The starting design was a 67-residue minibinder of three helices, set against a hemerythrin-like domain-containing protein from Mycobacteriaceae. Its first and third helices lay across a mostly helical patch of the target, with smaller contributions from the second helix and a loop. All structures and binding outcomes described here were computed by a model, and none was measured.

Target sequence: MTSMTVSAELTREHREIDHAILAFSEKLDGGSMQGELLTDTLEALRRHIYLEEVILFPPLREAGIVMPIFVMMREHGELWHTMAALEKLLADGNDFQRLRDTCTQLLDQLHQHNSKEEPVIYPNADTGLPPQTSAELTRFIETGHTPQGWMCQQANA

Starting binder sequence: QELSPEEQLRLWIIQTARLFRLIRAVKRGETSPEEAQRRFVRRVRAEGGDEDDAAEAFRFMARHKLR

The predicted pose of the binder on its target:
């Protein structure tokens, strides 16, 4: 049995989230609002951010990866704001154009964020984590849930 | 200004190394924490970075390495 590396699993989650937002947007362009898809995708993104801020980033910051992690956390706050806007637009359910434009904004934010995070942060997850932290991360990827009411550290920045 | 991922990585490595050097200078009494932070933030801003990110990074390092 071959398991993926932590970096590969985290990158796969990025692609799954990207693809789901794009799929929602394409259906929206065709006149179909797949609200459950977007809701599930936003929850997956929040869970991914939780995993990073609570499990992955602290030991990497202690190991000396400081500036990149603070930049990533600020960008998480920007993503959080956009996700909240999408949730509100989805609940209203009647402004397809603003939903579409905000999905485009989220995809652009994710592209800018992930294109830095994947080459700079994620390789350190494979080589720089204590074994106990690596095991915790793997368990969370497989079965973890974000605590109810958790908000990312820079959500109000 | 958009940097390529490789350029951004190199810049962050340089910025982190400067942060460590400034923290060591504070430890050795060569500058104050307040002056070191101002210098670090000013340099990051001049390189196109976010001032608040720089200040947060400095405060983290000061709290964890100057004890």
């Amino acid at each position: 049995m071959t398991s993926m590396t932590v970096s590969a699993e985290l990158t796969r989650e990025h692609r799954e989230i990207d693809h789901a937002i794009l799929a929602f947007s394409e259906k929206l362009d065709g006149g179909s609002m797949q609200g459950e898809l977007l809701t599930d995708t936003l929850e997956a993104l929040r869970r991914h951010i939780y995993l990073e801020e609570v499990i992955l980033f602290p030991p990497l910051r202690e190991a000396g990866i400081v500036m990149p992690i603070f930049v990533m956390m600020r960008e998480h706050g920007e993503l959080w704001h956009t996700m909240a806007a999408l949730e509100k637009l989805l609940a209203d359910g009647n402004d397809f154009q603003r939903l579409r434009d905000t999905c485009t904004q989220l995809l652009d934010q994710l592209h800018q964020h992930n294109s830095k995070e994947e080459p700079v942060i994620y390789p350190n997850a494979d080589t720089g984590l204590p074994p106990q932290t690596s095991a915790e991360l793997t368990r969370f990827i497989e079965t973890g849930h974000t605590p109810q009411g958790w908000m990312c550290q820079q959500a109000n920045a | 200004q958009e940097l390529s991922p490789e350029e951004q990585l190199r810049l962050w490595i340089i910025q982190t190394a400067r942060l460590f050097r400034l923290i060591r200078a504070v430890k050795r009494g060569e500058t104050s924490p307040e002056e070191a932070q101002r210098r670090f933030v000013r340099r990051v801003r001049a390189e196109g970075g976010d001032e608040d990110d720089a200040a947060e990074a400095f405060r983290f390092m000061a709290r964890h390495k100057l004890r």

On the binder's first helix, W12 rested against the target's P68, V71, K116 and V120, with Q8, L9, Q15, L19 and F20 making contacts on either side. Binder F40, on the second helix, touched target M67. On the third helix, E56, A57 and F60 gathered around target F70, while D53 and the loop residue D50 each formed a salt bridge with target R74. Every variant was built from the incumbent, the best design up to that point, and compared with it.

F60M, in the binder's third helix, gave a predicted loss. The phenylalanine had lain against target R61 and F70, and with methionine the model found no reliable placement for the binder. Methionine is hydrophobic too, but it is flexible and lacks a flat face, so the ring itself probably mattered.

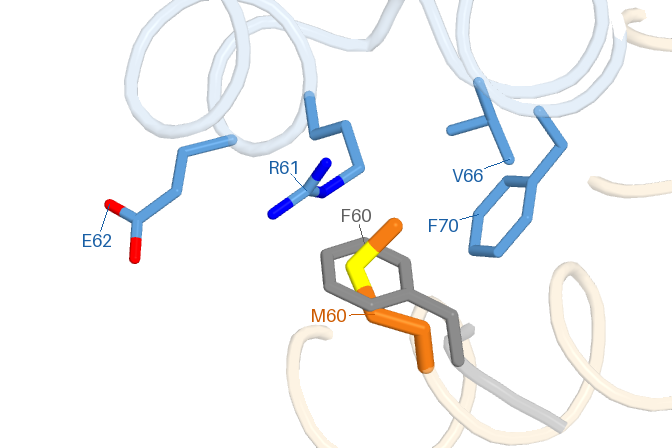
F60M is shown beside target R61, E62, V66 and F70, with the old side chain in gray, the new one in orange and target residues in blue. Here and below, any dashes link polar atoms that lie close in one sampled model; the text counts only contacts that most of the models share.

Q8D, early in the first helix, also came out as a predicted loss. Glutamine had leaned on target K116, whereas the aspartate variant had no dependable pose. An acid beside a lysine looks attractive, but aspartate is shorter and less suited to a helix, and it may have lost the packing without reaching the charge.

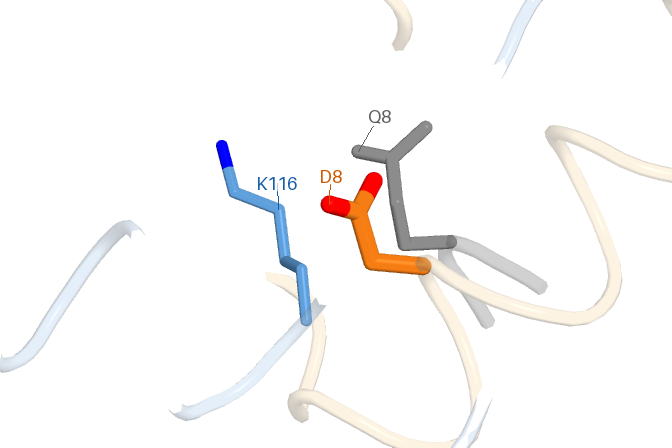
Q8D is shown with target K116.

The W12F mutation brought a predicted loss. Tryptophan had spanned target P68, V71, K116 and V120, and with phenylalanine the docking became uncertain. A single ring likely covered too little of this broad, largely nonpolar surface.

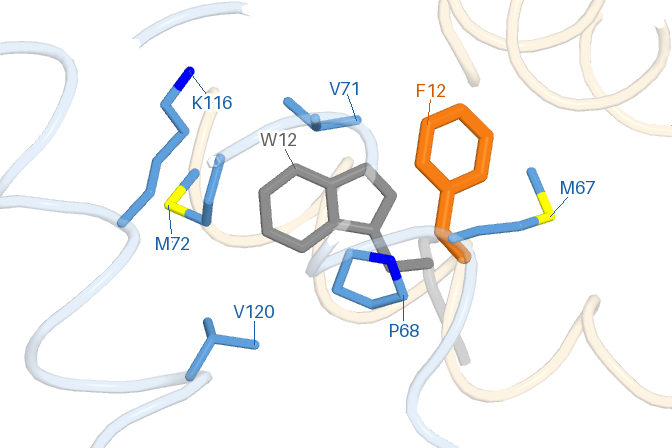
W12F is shown among target M67, P68, V71, M72, K116 and V120.

For A57G, in the third helix, the result was a predicted loss. The alanine methyl had touched target F70, and the glycine variant could not be placed with confidence. Glycine removes that methyl and also tends to destabilize helices, and either effect could have been responsible.

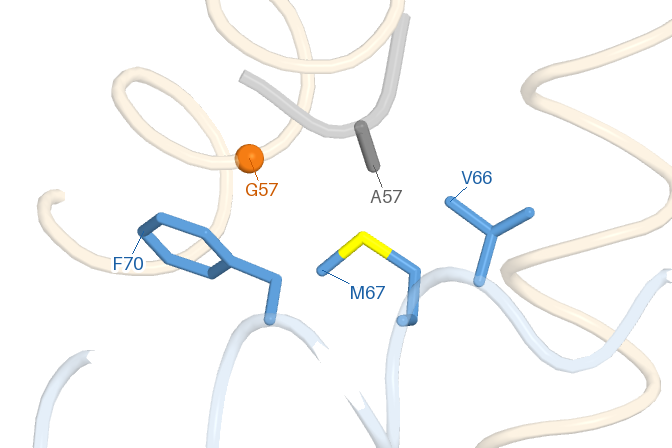
A57G is shown near target V66, M67 and F70.

E2A, near the binder's N-terminus, left predicted binding essentially unchanged. The glutamate had only grazed target Q112, and alanine made no lasting contact, so there seemed to be little at stake here. The starting design remained the incumbent.

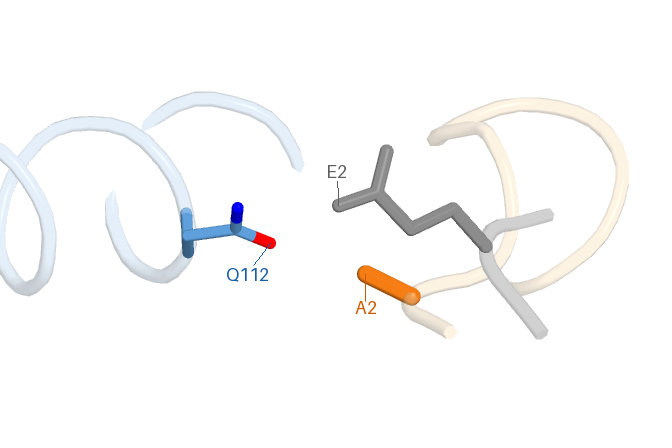
E2A is shown with target Q112.

Q15L, in the first helix, produced a predicted loss. Glutamine had packed against target M67, and the leucine variant lacked a trustworthy pose. Leucine would seem a natural partner for methionine, so this contact alone did not explain the result.

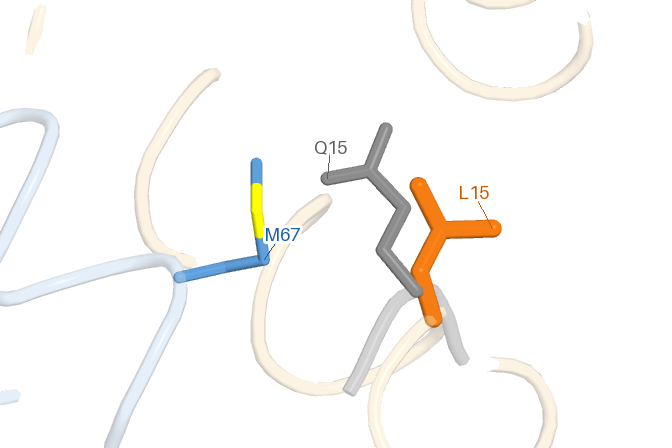
Q15L is shown near target M67, with the variant laid onto the earlier design's pose.

With D53H, in the third helix, the model returned a predicted loss. Aspartate had both packed against target V71 and R74 and formed a salt bridge with the arginine. No convincing complex emerged with histidine, which is bulkier and usually neutral, suggesting that this spot suited a small acid.

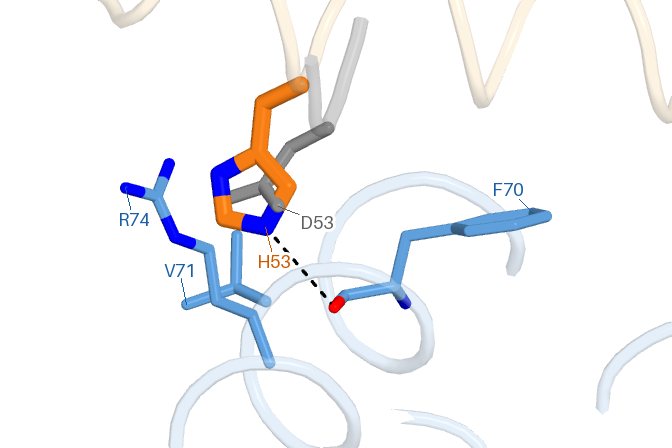
D53H is shown beside target F70, V71 and R74.

T16L, in the first helix, led to a predicted loss. Threonine had sat in light contact with target G64, V66, M67 and P68, and leucine left the binder without a settled position. Light contact need not mean spare room, and the larger side chain may have crowded this stretch of the target.

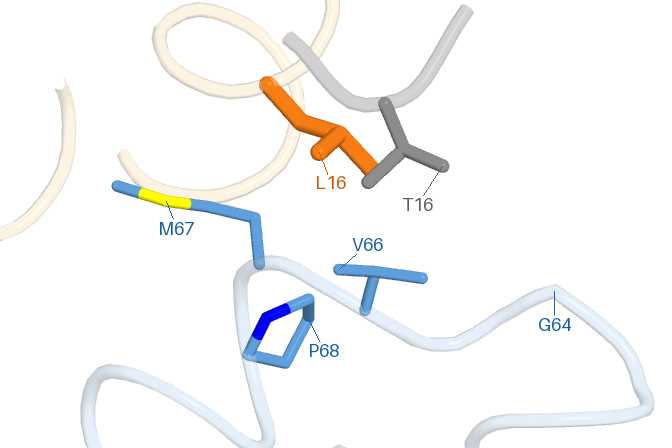
T16L is shown with target G64, V66, M67 and P68.

D50V, in the loop before the third helix, yielded a large predicted gain. Valine gave up the salt bridge to target R74 but still packed against that residue. Because binder D53 also paired with R74, a second acid may have added little while being costly to shield from water, though the contacts alone did not account for so large a change. This variant became the incumbent. In its model, binder T16 packed against target V66 and hydrogen-bonded to the backbone of M67.

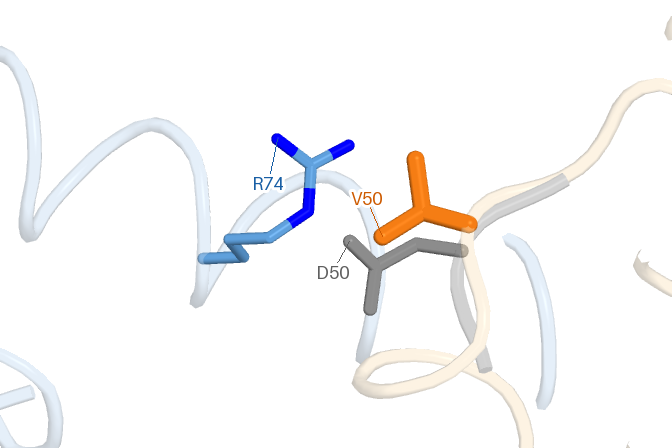
D50V is shown beside target R74.

The combination of L9Q, T16S, V50E and F60W made no appreciable predicted difference. Binder Q9 still touched target V120, and E50 packed against R74 without forming a salt bridge. S16 lost the threonine's backbone hydrogen bond and only skimmed the target, while W60 added E62 to the phenylalanine's contacts with R61 and F70. A flat result like this can conceal opposing effects. None of these mutations was carried forward from this variant.

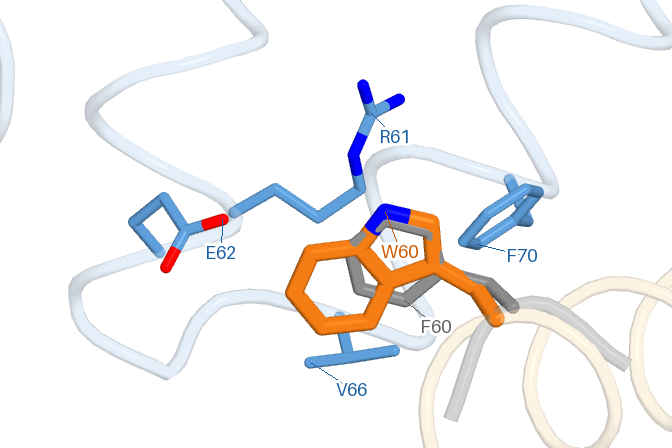
F60W, one of the combined mutations, is shown with target R61, E62, V66 and F70.

F60W on its own delivered a large predicted gain. The tryptophan kept target R61 and F70 and extended to E62 and V66, so its wider ring system probably filled the site more completely. The result also implied that L9Q, T16S and V50E had together cancelled this benefit, although their separate shares were unknown. The incumbent now carried D50V and F60W.

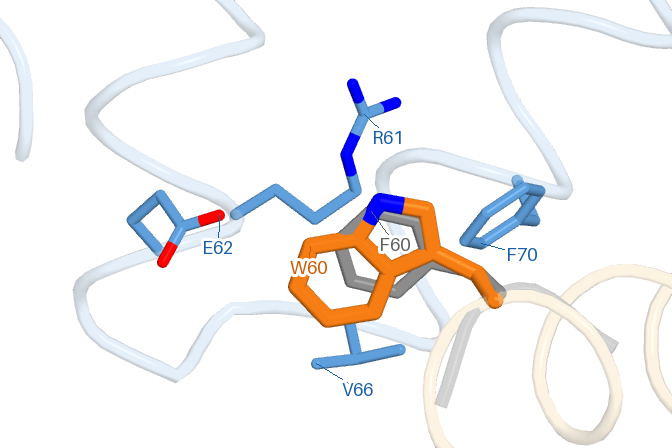
F60W is shown among target R61, E62, V66 and F70.

L9G, R42A, E56R and H64K together gave a predicted gain. In the third helix, R56 kept the glutamate's packing on target F70, added a hydrogen bond to that residue's backbone and reached Q154, although it also brought a positive charge close to R74. Binder K64 formed a salt bridge with target E62, which histidine had only brushed. G9 gave up most of the leucine's contact with target V120, and position 42, in the second helix, had no stable target contact before or after. Elsewhere, binder P5 came to rest on target S115, and binder M61 left target V66. The new polar contacts were a plausible source of the gain, but no mutation was tested alone. All four passed into the new incumbent.

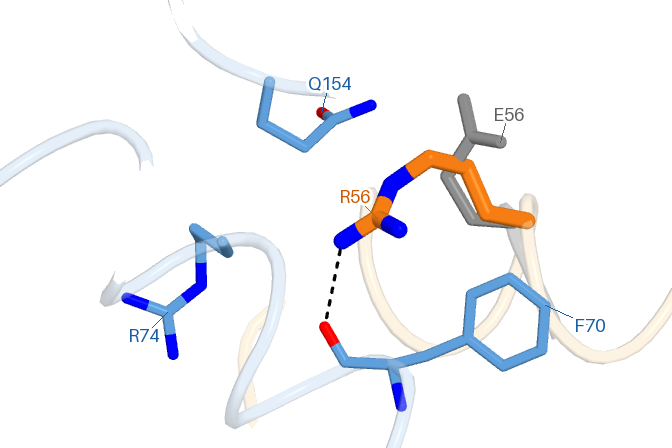
E56R is shown with target F70, R74 and Q154.

A54M, in the third helix, caused a large predicted loss. Alanine had made only glancing contact with target M67, and the methionine variant had no credible pose. A long side chain here may have wedged the partners apart or disturbed the packing of the binder's own helices.

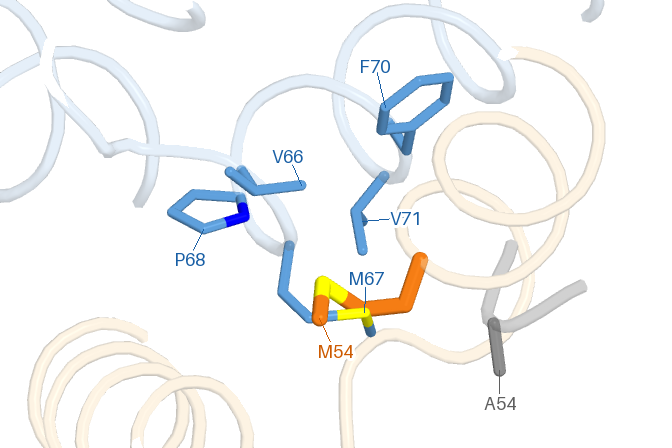
A54M is shown near target V66, M67, P68, F70 and V71, with the variant laid onto the earlier design's pose.

A variant carrying G9M, W12Y, R56I and A57V showed a large predicted loss. Binder M9 spread across target P68, M72, K116, V120 and I121, while Y12 held M67, P68 and V71 but surrendered the tryptophan's contacts with M72, K116 and V120. I56 retained F70 but lost the backbone hydrogen bond and Q154, and V57 added M67 to its contact with F70. Binder P5 gained target K116 and binder M61 regained V66, but W60 lost E62. The new hydrophobic contacts apparently did not make up for what was given up, though the loss could not be pinned on any one mutation.

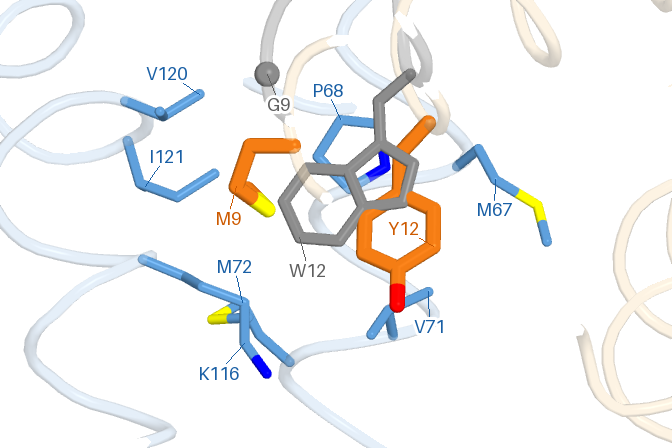
W12Y and G9M are shown among target M67, P68, V71, M72, K116, V120 and I121.

Combining G9Y, T16L, D53R and A57Y resulted in a large predicted loss. The model could not dock this variant reliably. Tyrosines replaced very small residues near target V120 and F70, leucine removed the hydroxyl of the hydrogen-bonding T16, and arginine put a like charge where D53 had paired with target R74. T16L had already been unfavorable alone in the starting design, but any of these changes could have contributed.

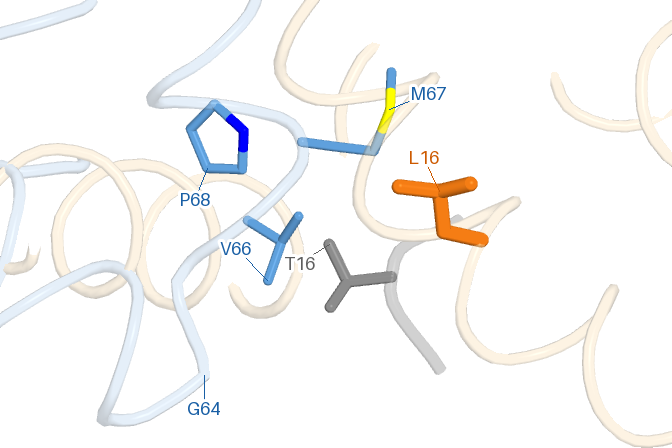
T16L is shown near target G64, V66, M67 and P68, with the variant laid onto the earlier design's pose.

W60L ended in a predicted loss. Leucine kept only target F70, letting go of R61, E62 and V66. Binder M61 picked up target V66, but R56 lost its hydrogen bond to the F70 backbone. Taken with the methionine, phenylalanine and tryptophan results, this suggested that position 60 needed a broad aromatic surface more than hydrophobicity alone.

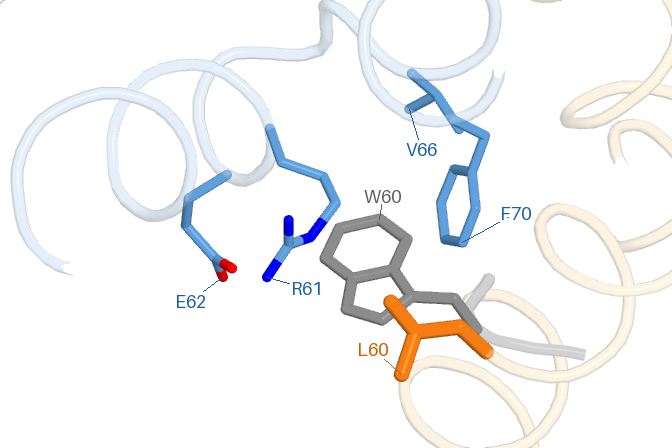
W60L is shown with target R61, E62, V66 and F70.

The best design overall therefore carried L9G, R42A, D50V, E56R, F60W and H64K. It showed a large predicted gain over the starting design, and its interface was modelled with confidence.

Final binder sequence: QELSPEEQGRLWIIQTARLFRLIRAVKRGETSPEEAQRRFVARVRAEGGVEDDAARAFRWMARKKLR

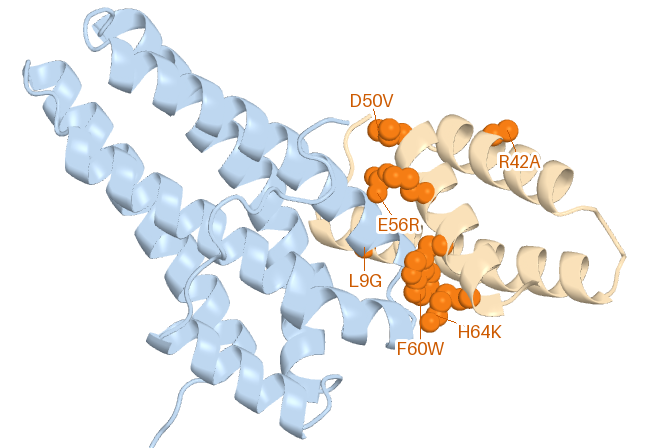
The whole final complex is shown with the target in pale blue, the binder in pale orange and the side chains that differ from the start as orange spheres.

For this target, the predictions favored two large aromatic anchors: binder W12 over the target's M67, P68, V71, M72, K116 and V120, and binder W60 against R61, E62, V66 and F70. Between them, they favored compact binder residues, with T16 hydrogen-bonding to the target M67 backbone, A54 nearby and A57 against F70. Binder Q15, F40 and V44 completed the packing around target M67. At target R74, the preferred arrangement was an acid at binder position 53 with a nonpolar valine at 50. Binder R56, reaching the F70 backbone, and K64, pairing with E62, fitted well, though they were supported only as part of a group.

The predictions argued against shrinking either anchor, adding bulk at binder positions 16 or 54, putting glycine at 57, or giving up the acid at 53. They also preferred the glutamines at 8 and 15 to the aspartate and leucine tried there.